User: The target is bacterial small ribosomal subunit protein bS16.

Target sequence: MAVKLRLKRMGAKQKPYYRIVAADSRASRDGKFIEIVGTYNPLLDKDKVTLDEEKIIGWLKNGALPTATVKSILSDAGVWAKFKEVKTTKKEEKKTKESGE

Starting minibinder sequence: SNQALFEELINEVGLVVFNFFKAGAKEETIEKYAREFEVVFRRYNREVQRMMLEELKAMANNAQAEIDRKFLERLVRVAERILSQ

Advisor: All structures and binding outcomes here are computer predictions, not measurements.

User: What does E55I do in the binder's third helix?

Advisor: E55I ranks far worse than the starting design, which stays the reference. Binder E55 forms a salt bridge with target R9, hydrogen-bonds to Y18 and rests against P16. The variant has no reliable bound structure, but isoleucine can make neither polar interaction, which probably explains the drop.

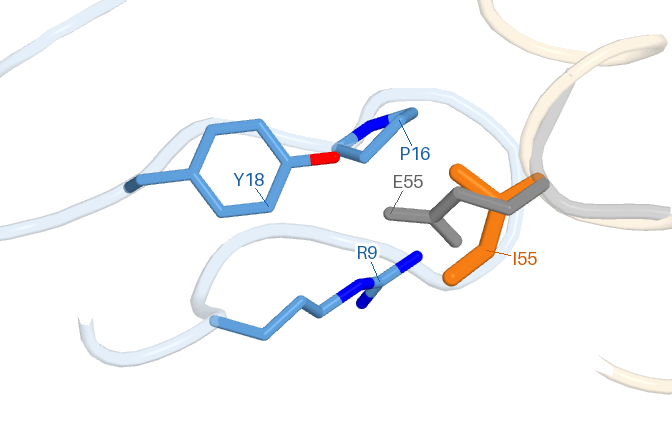
E55I overlaid on the earlier pose, with the old side chain gray, the new one orange and target R9, P16 and Y18 blue. These views use one predicted model apiece and draw its polar contacts as dashes; the text follows the consensus of the predictions, so the two can differ.

User: What about L15H/F21L in the first helix?

Advisor: With L15H/F21L, predicted affinity falls. Binder H15 keeps leucine's contacts with target A68 and T69 and adds a hydrogen bond to S72, while binder L21 still touches target P42 and K48. Elsewhere, binder N19 loses its bond to target S72, and binder M59 leaves target P42. Neither substitution can be blamed alone.

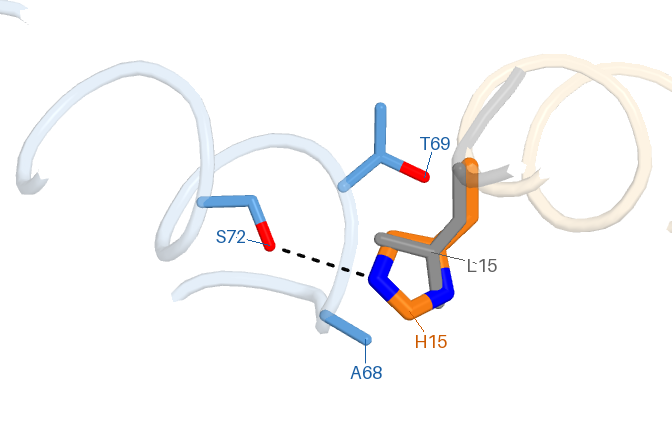
L15H beside target A68, T69 and S72.

User: How does N11E fare in the same helix?

Advisor: N11E ranks better and becomes the reference. Glutamate keeps asparagine's hydrogen bond to the target's L7 backbone and adds bonds to target T67 and T69. Its longer reach and charged tip plausibly suit these threonine hydroxyls. The gain comes even though binder E7 loses its bond to the target's R9 backbone and binder E8 its salt bridge with target R29.

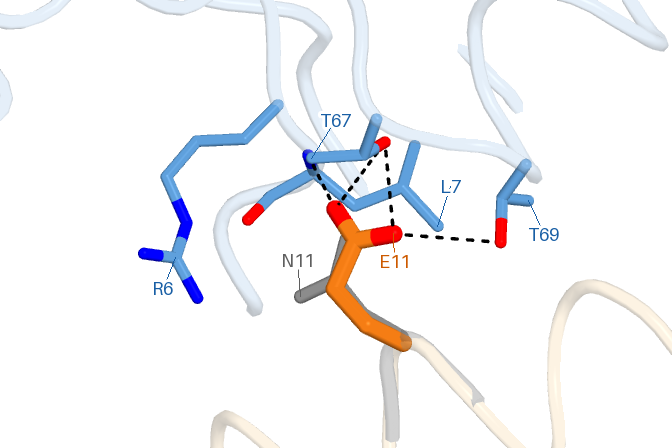
N11E among target R6, L7, T67 and T69.

User: And A58L in the third helix?

Advisor: A58L ranks worse than the reference. Alanine and leucine both lie against target Q14 and P16, so the contacts do not explain the loss. There may be little room for a larger side chain.

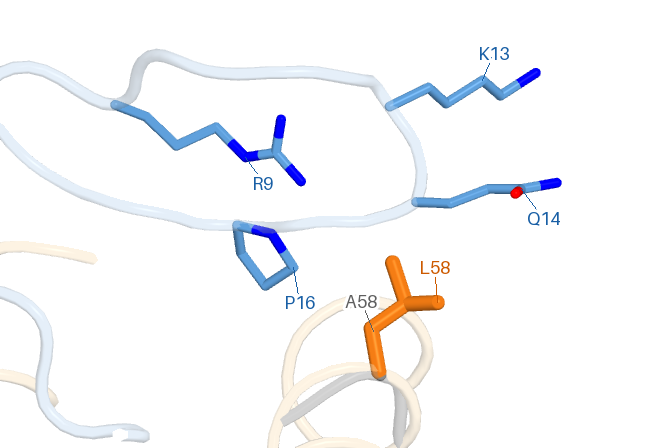
A58L near target R9, K13, Q14 and P16.

User: What happens with F18L in the first helix?

Advisor: F18L lowers predicted affinity. The binder's phenylalanine spans target Y40, S72, I73 and D76, whereas leucine reaches only Y40 and I73. Binder L15 and N19 also lose hydrogen bonds to the target, although binder K22 gains a salt bridge with target D76. The broad ring seems to cover this patch better.

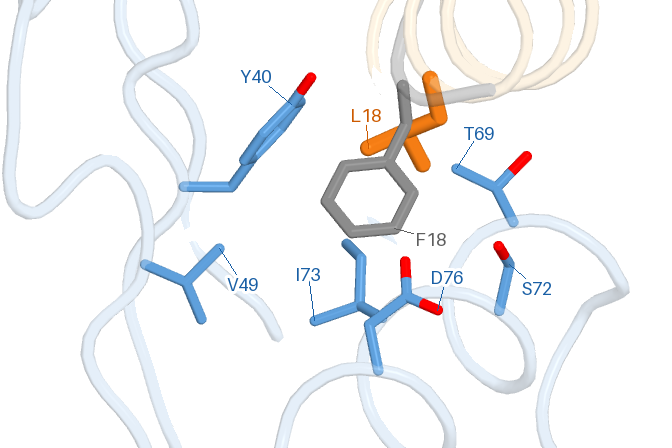
F18L with target Y40, S72, I73 and D76.

User: The next step is A63D, in the loop after the third helix. What is the result?

Advisor: Predicted affinity falls sharply with A63D. The binder's alanine only grazes target L43, and the variant cannot be placed with confidence, so contacts offer no explanation. Aspartate might disturb the loop or bring an unwelcome charge near the target.

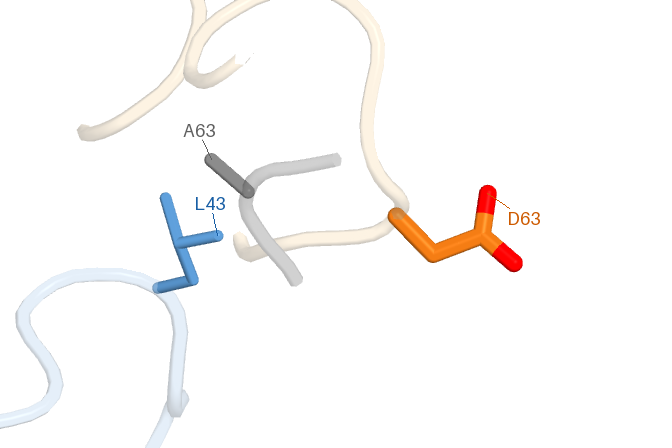
A63D overlaid on the earlier pose, beside target L43.

User: What about A58R/Q64E, in the third helix and that loop?

Advisor: A58R/Q64E ranks far worse. In the reference, binder A58 sits against target Q14 and P16, while binder Q64 touches target L44 and hydrogen-bonds to the backbone at L43 and D45. No dependable arrangement emerges for the variant. Bulk at 58 or charge at 64 could be responsible, and this step cannot separate them.

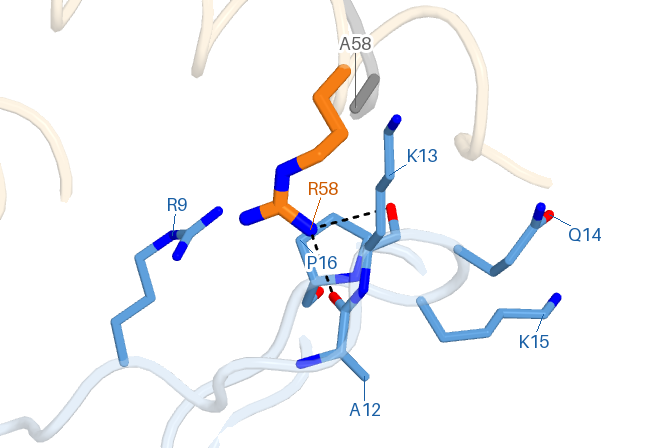
A58R near target R9, K13, Q14, K15 and P16.

User: How does F21D do in the first helix?

Advisor: F21D raises predicted affinity and joins N11E in the reference. Phenylalanine leans on target P42 and K48; aspartate gives up P42 but forms a salt bridge with K48. Pairing with the lysine's charge appears more useful than covering it with a ring. Nearby, binder F18 gains a backbone hydrogen bond to target Y40, while binder L15 and N19 lose their bonds to target T69 and S72.

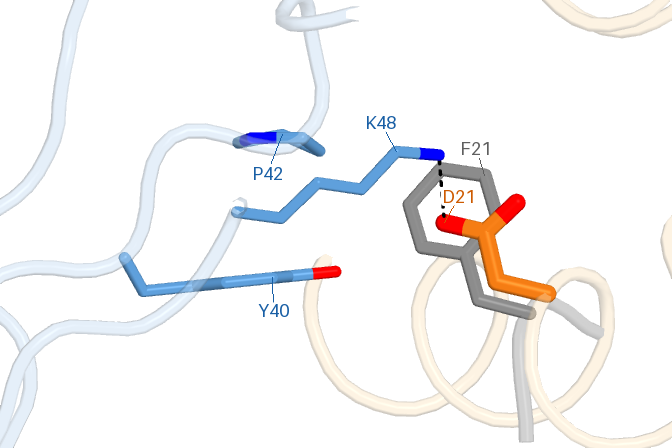
F21D with target Y40, P42 and K48.

User: What does Q64E do by itself?

Advisor: Q64E ranks far worse. Glutamate retains glutamine's hydrogen bonds to the target backbone at L43 and D45, and still touches L44 and D45, so the contacts alone do not account for it. Repulsion from the acidic target D45 is a reasonable inference. This substitution may also explain much of the A58R/Q64E result.

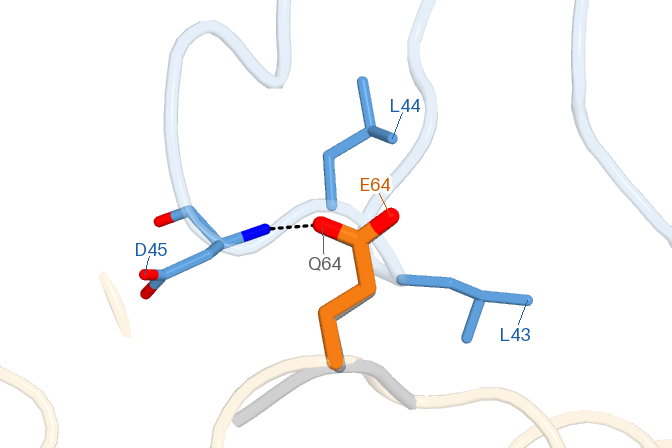
Q64E alongside target L43, L44 and D45.

User: And D68S/L72I in the fourth helix?

Advisor: D68S/L72I ranks about the same and is not carried forward. Serine gives up binder D68's salt bridge with target K48, while binder position 72 merely brushes target L43 with either side chain. That bridge looks dispensable, perhaps because binder D21 already pairs with the same lysine.

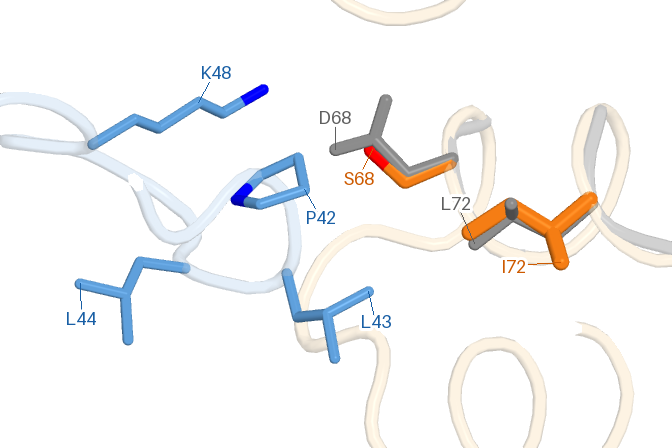
D68S/L72I near target P42, L43, L44 and K48.

User: What comes of E55K?

Advisor: E55K sends predicted affinity steeply down. The reference glutamate pairs with target R9 and hydrogen-bonds to Y18, whereas the lysine variant has no trustworthy bound structure. A positive charge would probably repel R9. Since uncharged isoleucine also fares badly here, losing the acid may be damaging enough.

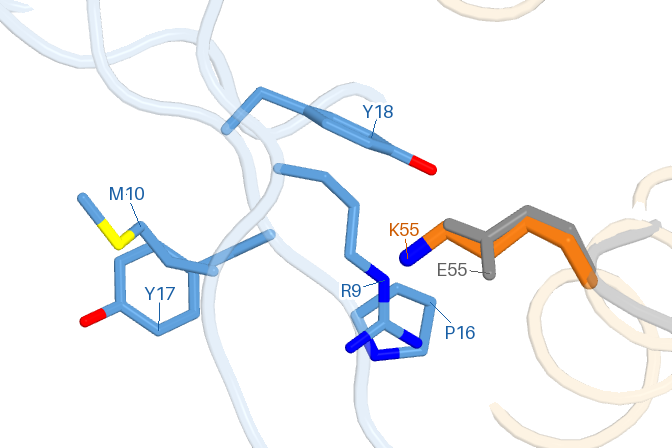
E55K overlaid on the earlier pose, with target R9, P16 and Y18.

User: How about G14M/N62S, in the first and third helices?

Advisor: G14M/N62S ranks better, and both substitutions enter the reference. Binder G14 hardly reaches the target, but methionine settles against target L7, Y18 and Y40. Binder S62 preserves asparagine's hydrogen bond to the target's Q14 backbone, and binder M59 picks up contact with target P42. Filling a hydrophobic gap with methionine is a plausible explanation, though neither substitution is tested alone.

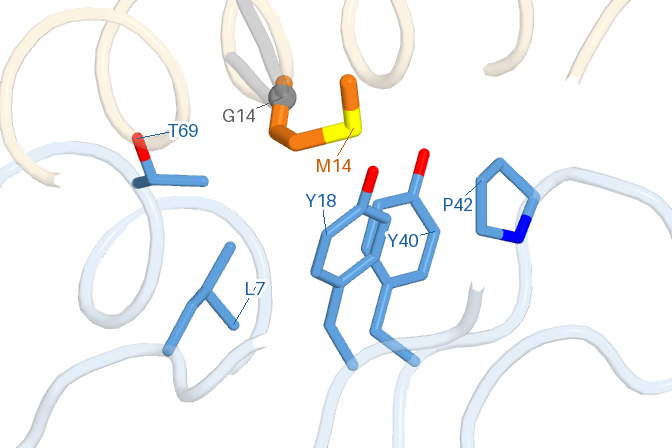
G14M among target L7, Y18, Y40, P42 and T69.

User: What does D21E change?

Advisor: D21E leaves predicted affinity about level, so the reference keeps D21. Glutamate maintains the salt bridge with target K48 and adds a hydrogen bond to Y40, without evident benefit. The negative charge seems to matter more than the side chain's length.

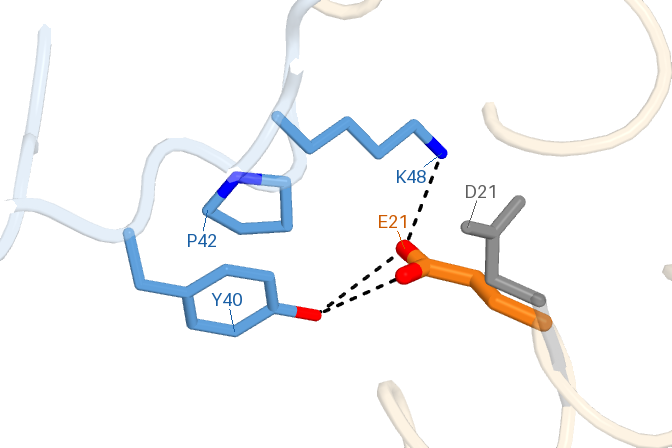
D21E beside target Y40, P42 and K48.

User: How does E55Y/D68F compare?

Advisor: E55Y/D68F ranks far worse. Tyrosine still touches target R9 and hydrogen-bonds to Y18, but loses the salt bridge and the P16 contact. Phenylalanine trades the bridge to target K48 for contact with L43. Binder E11 also loses a hydrogen bond to target T69, while binder E7 gains a bridge to target R9. The other results at position 55 make the loss of that acid a likely cause, but D68F may contribute.

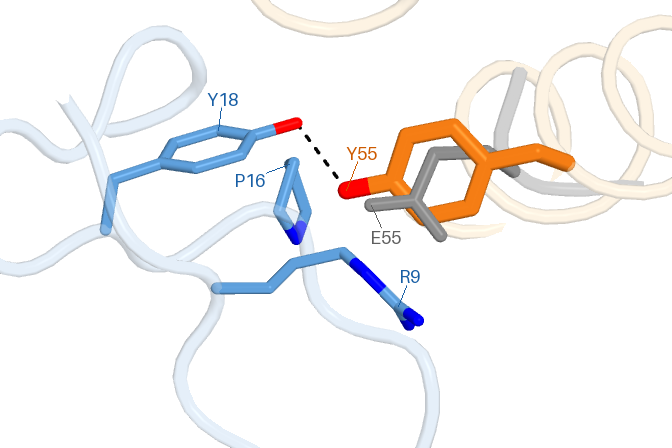
E55Y with target R9, P16 and Y18.

User: What about I10V in the first helix?

Advisor: I10V makes little difference to the ranking, and the reference retains I10. Isoleucine touches target R9 and Y18, while the shorter valine reaches only Y18. This residue's contact with R9 apparently adds little.

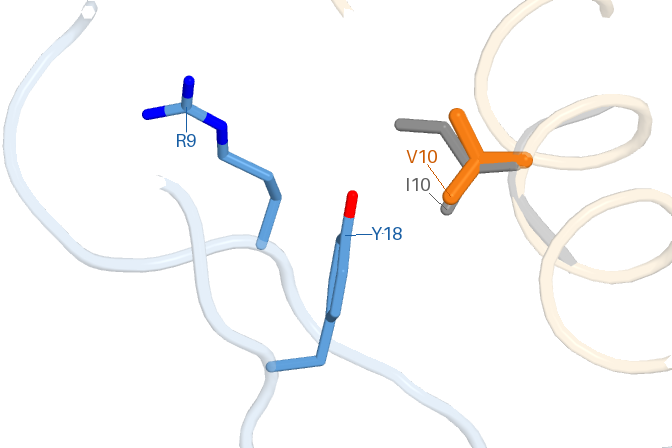
I10V next to target R9 and Y18.

User: And Q64M in the loop?

Advisor: Predicted affinity holds roughly steady with Q64M, which is not adopted. Methionine loses the hydrogen bond to the target's D45 backbone, but keeps the backbone-to-backbone bond with L43 and still lies along L44 and D45. Set beside Q64E, this suggests that avoiding negative charge matters more than keeping glutamine's amide.

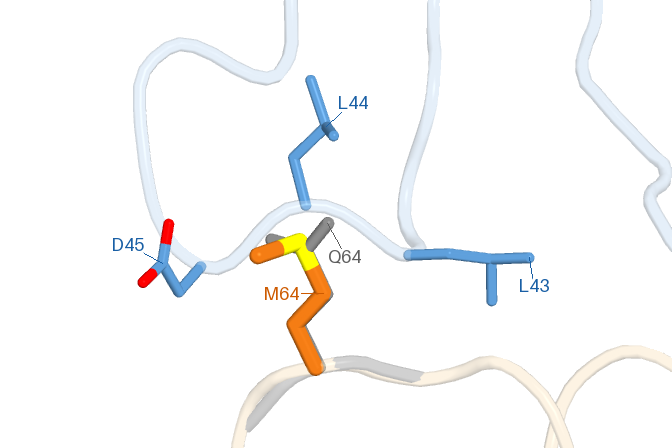
Q64M alongside target L43, L44 and D45.

User: What is the effect of F18T?

Advisor: F18T brings a large fall in predicted affinity. Where the binder's ring covers target Y40, S72, I73 and D76, the small, polar threonine scarcely meets the surface. New contacts appear elsewhere, including binder S1 and Q3 with target D30, but do not compensate. Together with F18L, this points to a need for a large hydrophobic side chain.

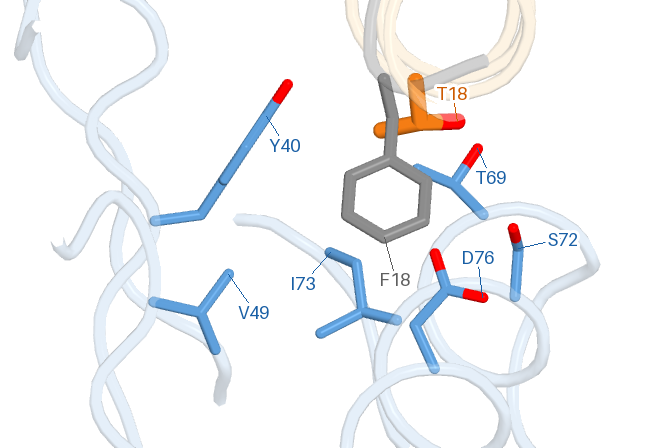
F18T with target Y40, T69, S72, I73 and D76.

User: How does M59V/Q64D fare, in the third helix and the loop?

Advisor: M59V/Q64D ranks worse. Valine keeps methionine's contact with target L43 but exchanges P42 for P16. Aspartate stays against target L44 and D45 and keeps the backbone bond to L43, while losing the bond to D45. An acid beside target D45 may again be unfavorable, although its effect cannot be separated from that of M59V.

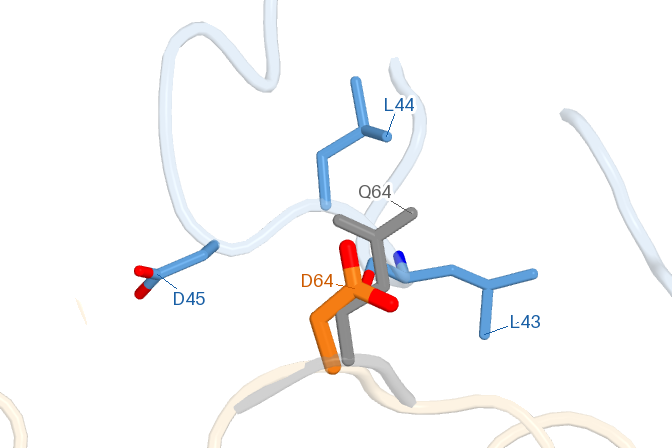
Q64D beside target L43, L44 and D45.

User: What happens with E11L?

Advisor: E11L ranks far worse. Leucine still touches target L7, but the hydrogen bonds to the L7 backbone, T67 and T69 disappear. With glutamate also outranking asparagine, this site appears to reward a hydrogen-bond acceptor long enough to reach the threonines.

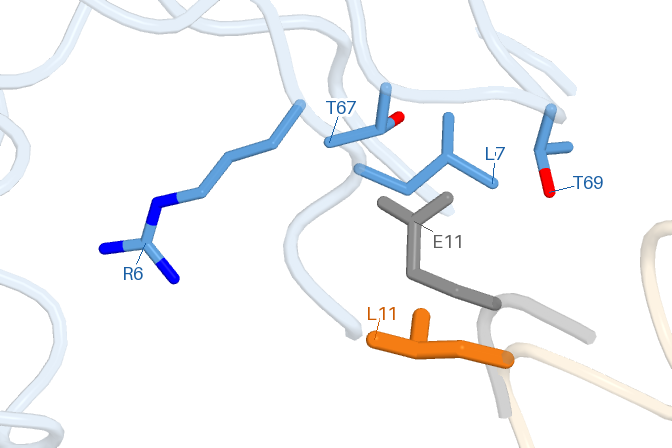
E11L among target R6, L7, T67 and T69.

User: Which design ranks best overall?

Advisor: The design carrying N11E/G14M/F21D/N62S, which ranks far better than the start and has a confidently predicted interface.

Final sequence: SNQALFEELIEEVMLVVFNFDKAGAKEETIEKYAREFEVVFRRYNREVQRMMLEELKAMANSAQAEIDRKFLERLVRVAERILSQ

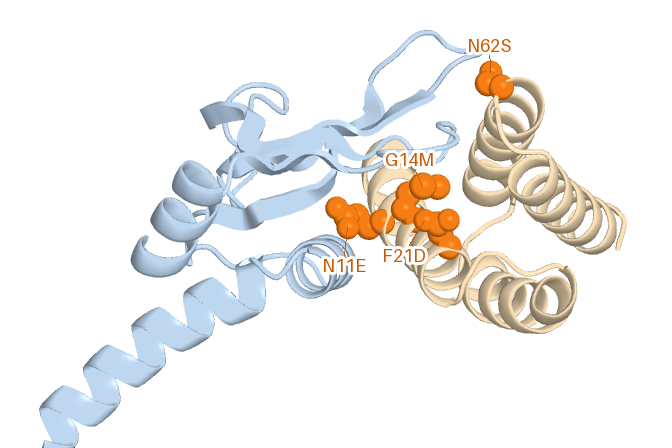
The final complex, with the target pale blue, the binder pale orange and side chains that differ from the start as orange spheres.

User: What does this target want from a binder?

Advisor: The predictions favor well-placed acids around a hydrophobic center. Binder E11 hydrogen-bonds to target L7, T67 and T69, binder E55 engages target R9 and Y18, and either acid at binder position 21 pairs with target K48. In the center, they favor a broad ring at binder position 18, against target Y40 and I73. Methionine at binder position 14 probably helps by covering target L7, Y18 and Y40, although its gain is seen only together with N62S.

The binder tolerates valine at 10, methionine at 64 and the D68S/L72I pair. The predictions argue against removing its acids at 11 or 55, shrinking 18, enlarging 58, or placing an acid at loop positions 63 or 64. Negative charge appears to help where a basic residue or hydrogen-bond donors receive it, and to hurt beside the target loop that carries D45.